# A nanobody against Thoeris anti-defense 2-like domain-containing protein

The target is Thoeris anti-defense 2-like domain-containing protein, possibly a single domain of it.

Target sequence: MNFGRAFEKVKEGKGMRLPKWSSDVVIRAQFPDKHSKMTAPYLFVESRYGCVPWKETNIELFSNDWEVVE

Starting nanobody, numbered sequentially along the chain: QVQLVESGGGLVQPGGSLRLSCAASGFTVSDKGMSWVRQAPGEGFEWVSSIYRDVDTRDGDSAKGRFTTSRDDAKNTLYLQMSNLQPEDTGVYYCATLRIASNGRREMSWGQGTQVTVSS

Every effect comes from comparing predicted interfaces, so structures and outcomes alike are computed rather than measured.

## The CDR2 and CDR3 loops

Problem. Rate p.Ser50Phe, in the binder's CDR2, as positive, negative, or null for affinity.

Solution. Strongly negative, the prediction says. Binder Ser50 rests against Tyr49 in a target loop, whereas the phenylalanine design cannot be placed reliably on the target. A large ring may not fit here. The starting design remains the current lead.

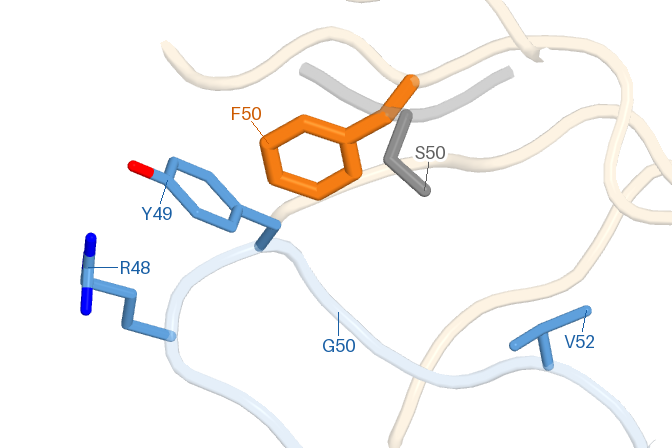
The p.Ser50Phe change, with the old side chain gray, the new one orange, and target Arg48, Tyr49, Gly50 and Val52 blue. Only one of the repeated predictions is pictured each time, with dashes for its possible hydrogen bonds; the text goes by what most predictions agree on, which may be fewer bonds.

Problem. Is binding preserved, improved, or reduced following p.Tyr52Gln in CDR2?

Solution. Preserved, as modelled. Both side chains contact target Arg48 and Tyr49. Glutamine adds a hydrogen bond to Arg48, but binder Gly33 loses its backbone bond to that residue, so gain and loss may cancel. The current lead keeps Tyr52.

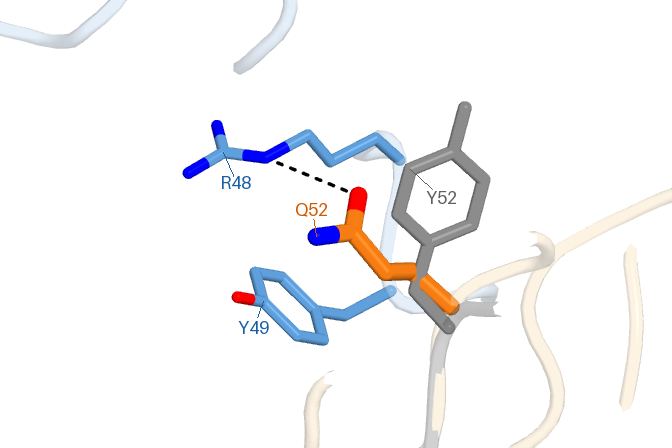
The p.Tyr52Gln change beside target Arg48 and Tyr49.

Problem. How does p.Met108Trp in CDR3 change affinity for the target?

Solution. It is predicted to lower it sharply. Binder Met108 nestles among target Tyr42, Phe44, Cys51, Val52 and Pro53 and makes a backbone hydrogen bond to target Gln30. With tryptophan, no dependable complex emerges. Flexible methionine presumably follows this hydrophobic surface better than a rigid double ring, and it stays.

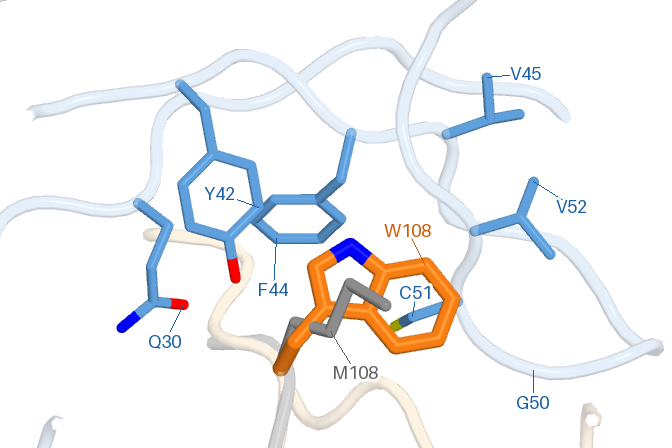
The p.Met108Trp change laid onto the earlier pose, with target residues including Tyr42, Phe44, Cys51 and Val52.

Problem. Rate p.Thr97Glu in CDR3 as positive, negative, or null for affinity.

Solution. Negative, by prediction. Binder Thr97 only grazes target Cys51, yet glutamate leaves the binder's placement uncertain. So faint a contact does not explain the loss. Thr97 is retained.

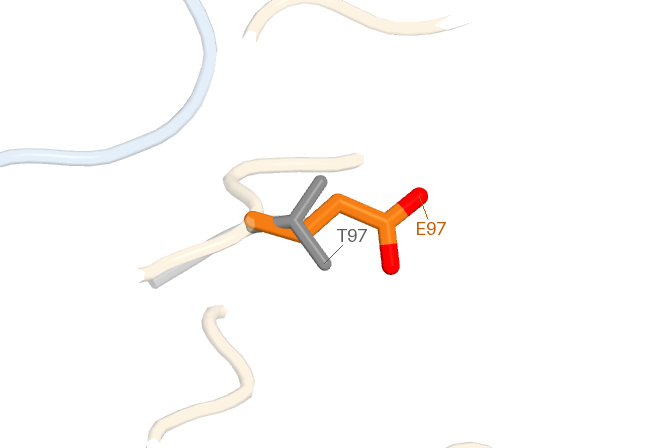
The p.Thr97Glu change laid onto the earlier pose, with no target residue close enough to draw.

Problem. Is binding preserved, improved, or reduced following p.Asp56Glu in CDR2?

Solution. Predicted binding is preserved. Binder Asp56 touches target Tyr49 and hydrogen-bonds to it, while the longer glutamate finds no lasting partner. Binder Arg58 and Val37 also lose contact with target Tyr49 and Val52, respectively. Binder Val55 now meets Tyr49, perhaps compensating. The change is not carried forward.

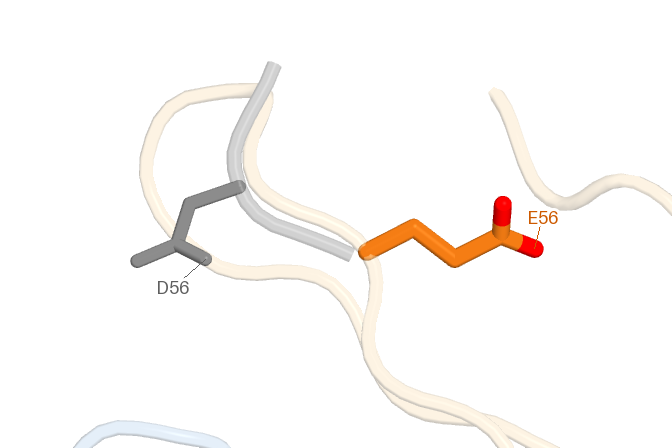
The p.Asp56Glu change, with the old binder laid onto the new pose and no target residue near enough to show.

Problem. How does p.Met108Phe change affinity?

Solution. Computed affinity falls steeply. Methionine's hydrophobic contacts with the target strands give way to an unreliable complex. Two aromatic replacements now suggest that this site needs a slim, flexible chain as well as hydrophobicity. The current lead stands.

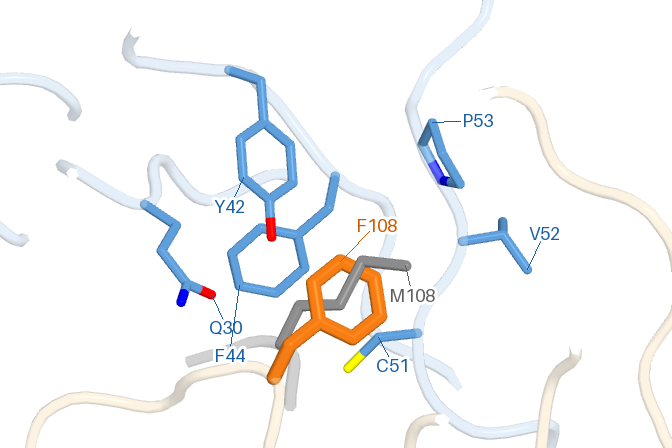
The p.Met108Phe change among target Gln30, Tyr42, Phe44, Cys51, Val52 and Pro53.

Problem. Rate p.Glu107Gln in CDR3 as positive, negative, or null for affinity.

Solution. Null, as predicted. Binder Glu107 lies against target Gln30 and near the similarly negative target Asp33. Glutamine keeps the contact and removes the like-charge pairing without clear benefit, which suggests the repulsion costs little. Glu107 stays.

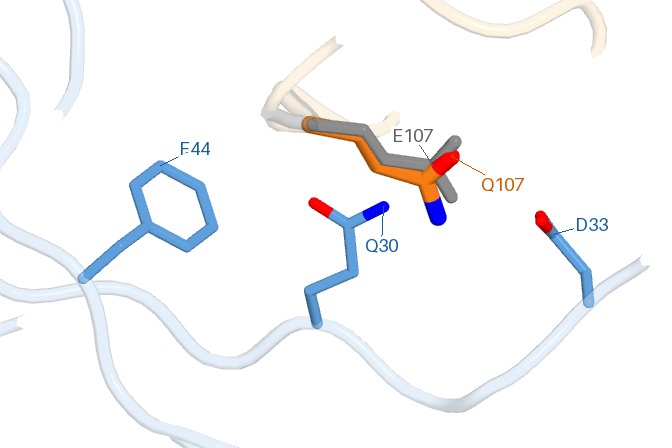
The p.Glu107Gln change with target Gln30, Asp33 and Phe44.

Problem. Is binding preserved, improved, or reduced following p.Ser50Gly?

Solution. Improved, according to the prediction. Without a side chain, binder position 50 only brushes target Tyr49, and contacts shift elsewhere. Binder Ser35, Leu98 and Trp110 gain contact with target Gly50, Phe44 and Met38, respectively. Hydrogen bonds from binder Gly33 and Ser35 to the backbone of target Arg48 and Tyr49 disappear, as does the packing of binder Arg106 against target Glu46. The freed space may let the surfaces settle together better. This design becomes the current lead.

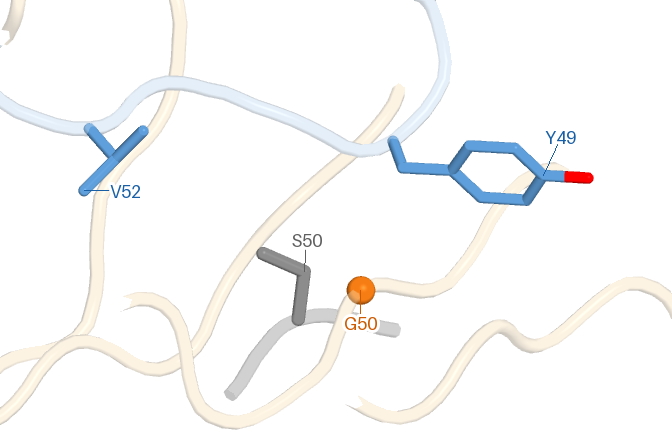
The p.Ser50Gly change beside target Tyr49 and Val52.

Problem. How does p.Gly50Glu in the binder change affinity?

Solution. It is expected to lower it greatly. Glycine makes minimal contact with target Tyr49, and glutamate yields no trustworthy arrangement of the two proteins. Added bulk, possibly along with a buried charge, is a plausible cause. The binder keeps Gly50.

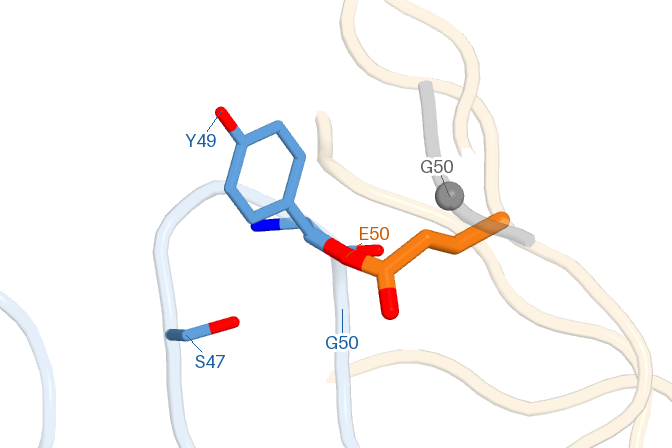
The binder's p.Gly50Glu change with target Ser47, Tyr49 and Gly50.

## CDR3 along target Gln30 and Phe31

Problem. Rate p.Arg105Val as positive, negative, or null for affinity.

Solution. Negative by a wide margin in the prediction. Binder Arg105 leans on target Phe31, while the valine design has no well-defined position on the target. Arginine can lay its long chain and flat, charged tip against an aromatic ring, which short, branched valine probably cannot match. Arg105 is kept.

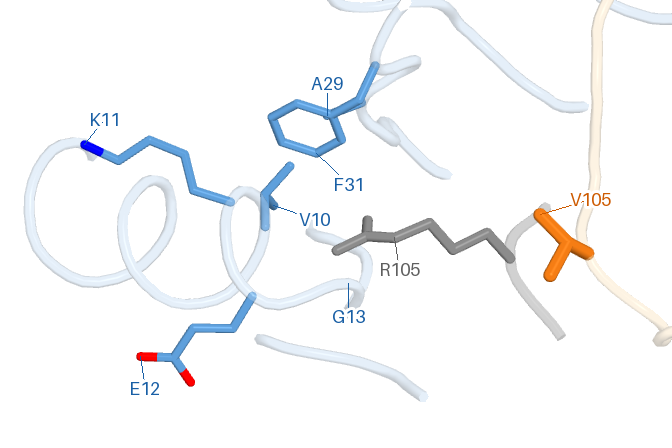
The p.Arg105Val change with target Phe31, Ala29 and Val10 through Gly13.

Problem. Is binding preserved, improved, or reduced following p.Met108Trp, now that the binder carries Gly50?

Solution. Predicted binding is severely reduced. In the current lead, Met108 contacts target Phe44, Cys51, Val52 and Pro53, and tryptophan again leaves the complex uncertain. Making room in CDR2 apparently does nothing to accommodate a ring here. Methionine remains.

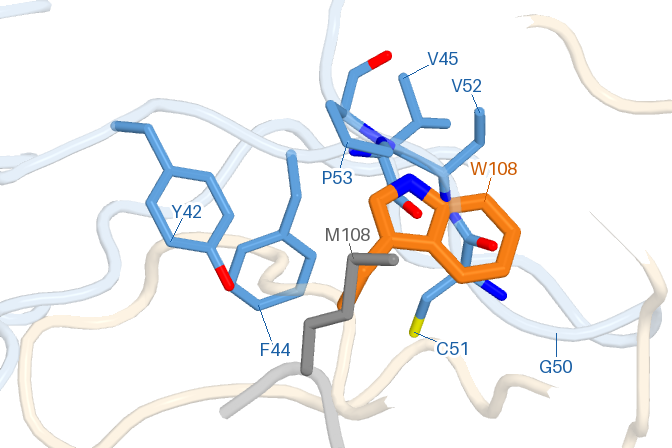
The p.Met108Trp change laid onto the earlier pose, with target residues including Phe44, Cys51, Val52 and Pro53.

## CDR2 beside target Tyr49

Problem. How does p.Thr57Gly change affinity?

Solution. Modelled affinity stays about the same. The faint contact between binder Thr57 and target Tyr49 vanishes, and binder Asp56 loses both its hydrogen bond and its packing there. Binder Trp47 gains a hydrogen bond to that tyrosine's backbone, which may offset the losses. The current lead keeps Thr57.

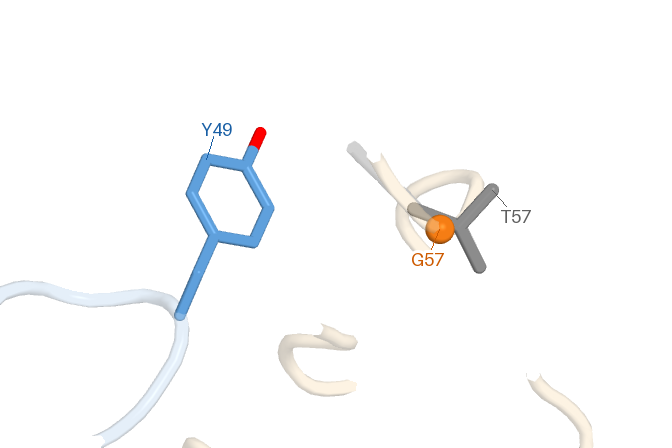
The p.Thr57Gly change near target Tyr49.

Problem. Rate p.Tyr52Thr as positive, negative, or null for affinity.

Solution. Positive, as computed. The smaller threonine still reaches target Arg48 and Tyr49. Binder Ser35 recovers its hydrogen bond to the Tyr49 backbone while giving up contact with target Gly50. A compact side chain may seat this target loop better than tyrosine or glutamine, although glutamine was tried only alongside binder Ser50. This design, carrying Gly50 and Thr52, becomes the current lead.

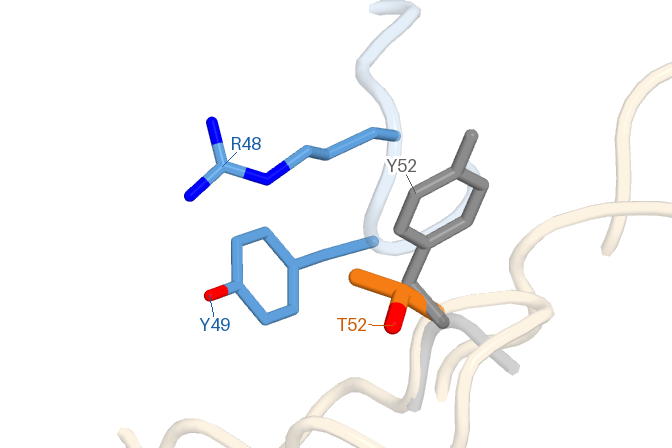
The p.Tyr52Thr change beside target Arg48 and Tyr49.

Problem. Is binding preserved, improved, or reduced following p.Gly50Arg in the binder?

Solution. Reduced, the prediction says. Where glycine hardly meets the target, arginine presses against Tyr49 and Val52. Binder Arg58 gains a hydrogen bond to target Tyr49, and binder Val37 trades target Val52 for Pro53. However, binder Ser35 loses its bond to the Tyr49 backbone, and binder Leu98 parts from target Phe44. Filling the space seems to disturb more than it adds, so glycine stays.

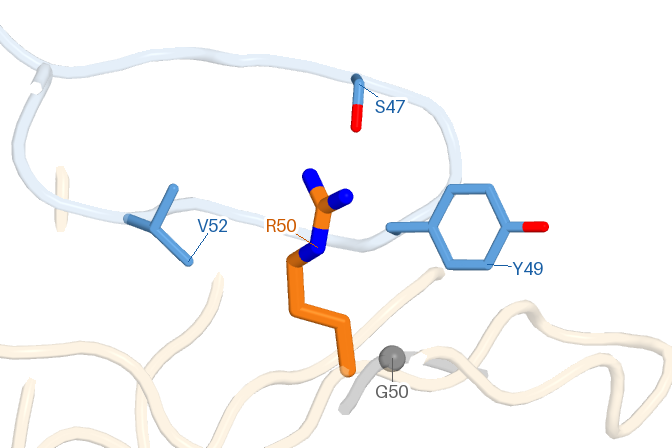
The p.Gly50Arg change with target Ser47, Tyr49 and Val52.

## The bases of CDR3 and CDR2

Problem. How does p.Leu98Met in CDR3 change affinity?

Solution. It is predicted to leave it roughly unchanged. Binder Leu98 contacts target Phe44, Glu46 and Cys51, and methionine keeps the latter two. Either medium-sized hydrophobic chain seems adequate. The current lead retains leucine.

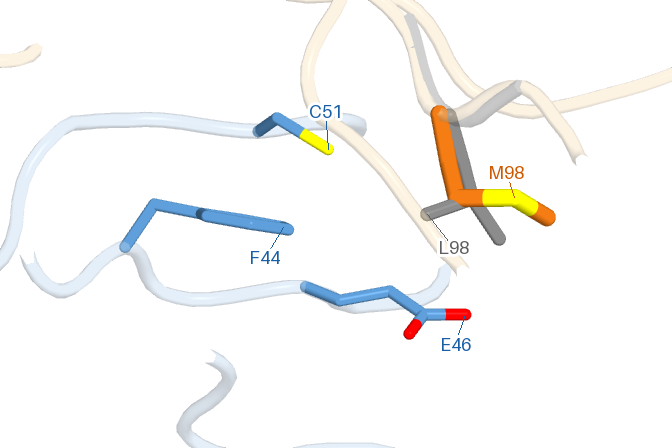
The p.Leu98Met change with target Phe44, Glu46 and Cys51.

Problem. Rate the binder change p.Gly50Tyr as positive, negative, or null for affinity.

Solution. Strongly negative, as modelled. Glycine's light touch on target Tyr49 gives way to a complex that cannot be predicted with confidence. As with phenylalanine, crowding is the likely reason, and flexible arginine may suffer less because it can bend aside. The change is dropped.

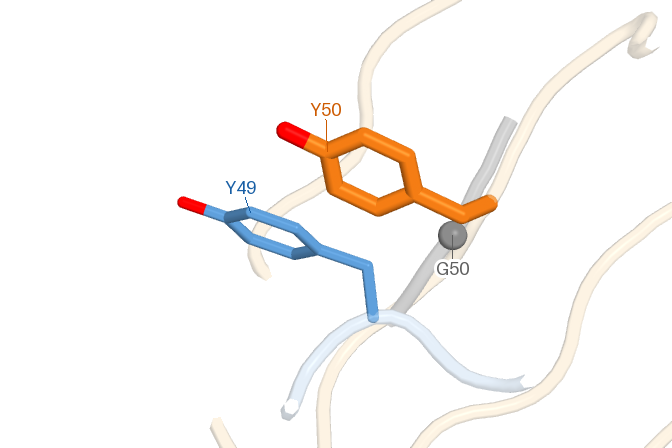
The p.Gly50Tyr change beside target Tyr49.

Problem. Is binding preserved, improved, or reduced following p.Arg99Phe in CDR3?

Solution. It is expected to be preserved. Binder Arg99 only skims target Asp33, and phenylalanine makes no consistent target contact, so this side chain probably contributes little. Arg99 stays.

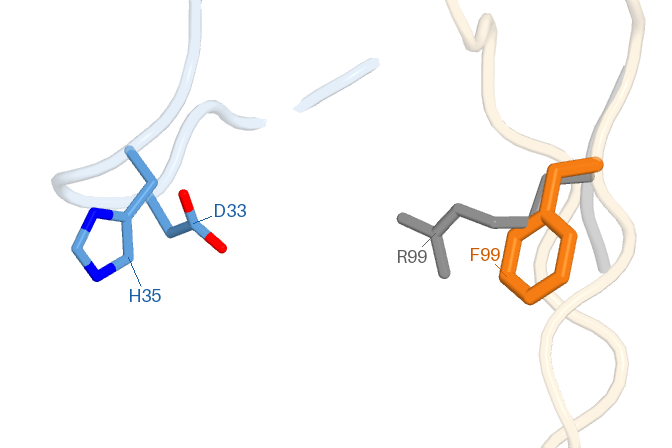
The p.Arg99Phe change with target Asp33 and His35.

## The whole interface

The best design carries p.Ser50Gly and p.Tyr52Thr. Its interface is modelled with confidence, and it is predicted to bind far better than the starting nanobody.

Final sequence: QVQLVESGGGLVQPGGSLRLSCAASGFTVSDKGMSWVRQAPGEGFEWVSGITRDVDTRDGDSAKGRFTTSRDDAKNTLYLQMSNLQPEDTGVYYCATLRIASNGRREMSWGQGTQVTVSS

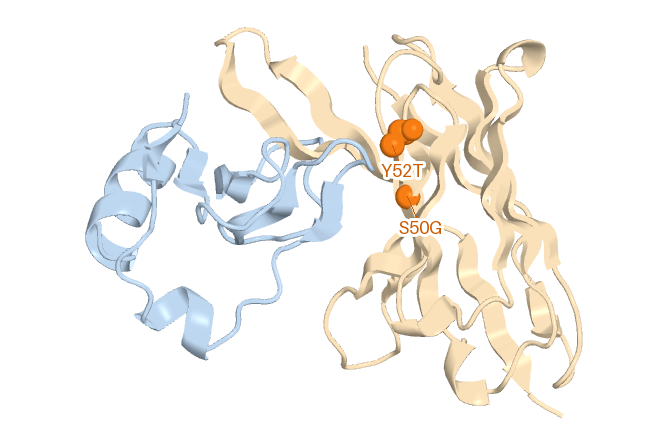
The final complex, with the target pale blue, the binder pale orange, and the changes p.Ser50Gly and p.Tyr52Thr as orange spheres.

At the target's Arg48 and Tyr49 loop, the predictions favor small binder residues: glycine at 50 and compact threonine at 52. Around them, binder Ser35 hydrogen-bonds to the backbone of target Tyr49 and Cys51, while binder Asp56 and Arg58 make Tyr49 contacts that appear replaceable.

On the target strands bearing Phe44, Cys51, Val52 and Pro53, they favor flexible methionine at binder position 108 and leucine or methionine at 98, supported by the hydrophobic framework residues Val37, Phe45, Trp47 and Trp110. They also favor keeping binder Arg105 against target Phe31. Binder Arg106 forms a salt bridge with target Glu46, though no change tests its worth.

The binder changes to avoid, by these predictions, are aromatic or long charged residues at 50, aromatic rings at 108, valine at 105 and glutamate at 97.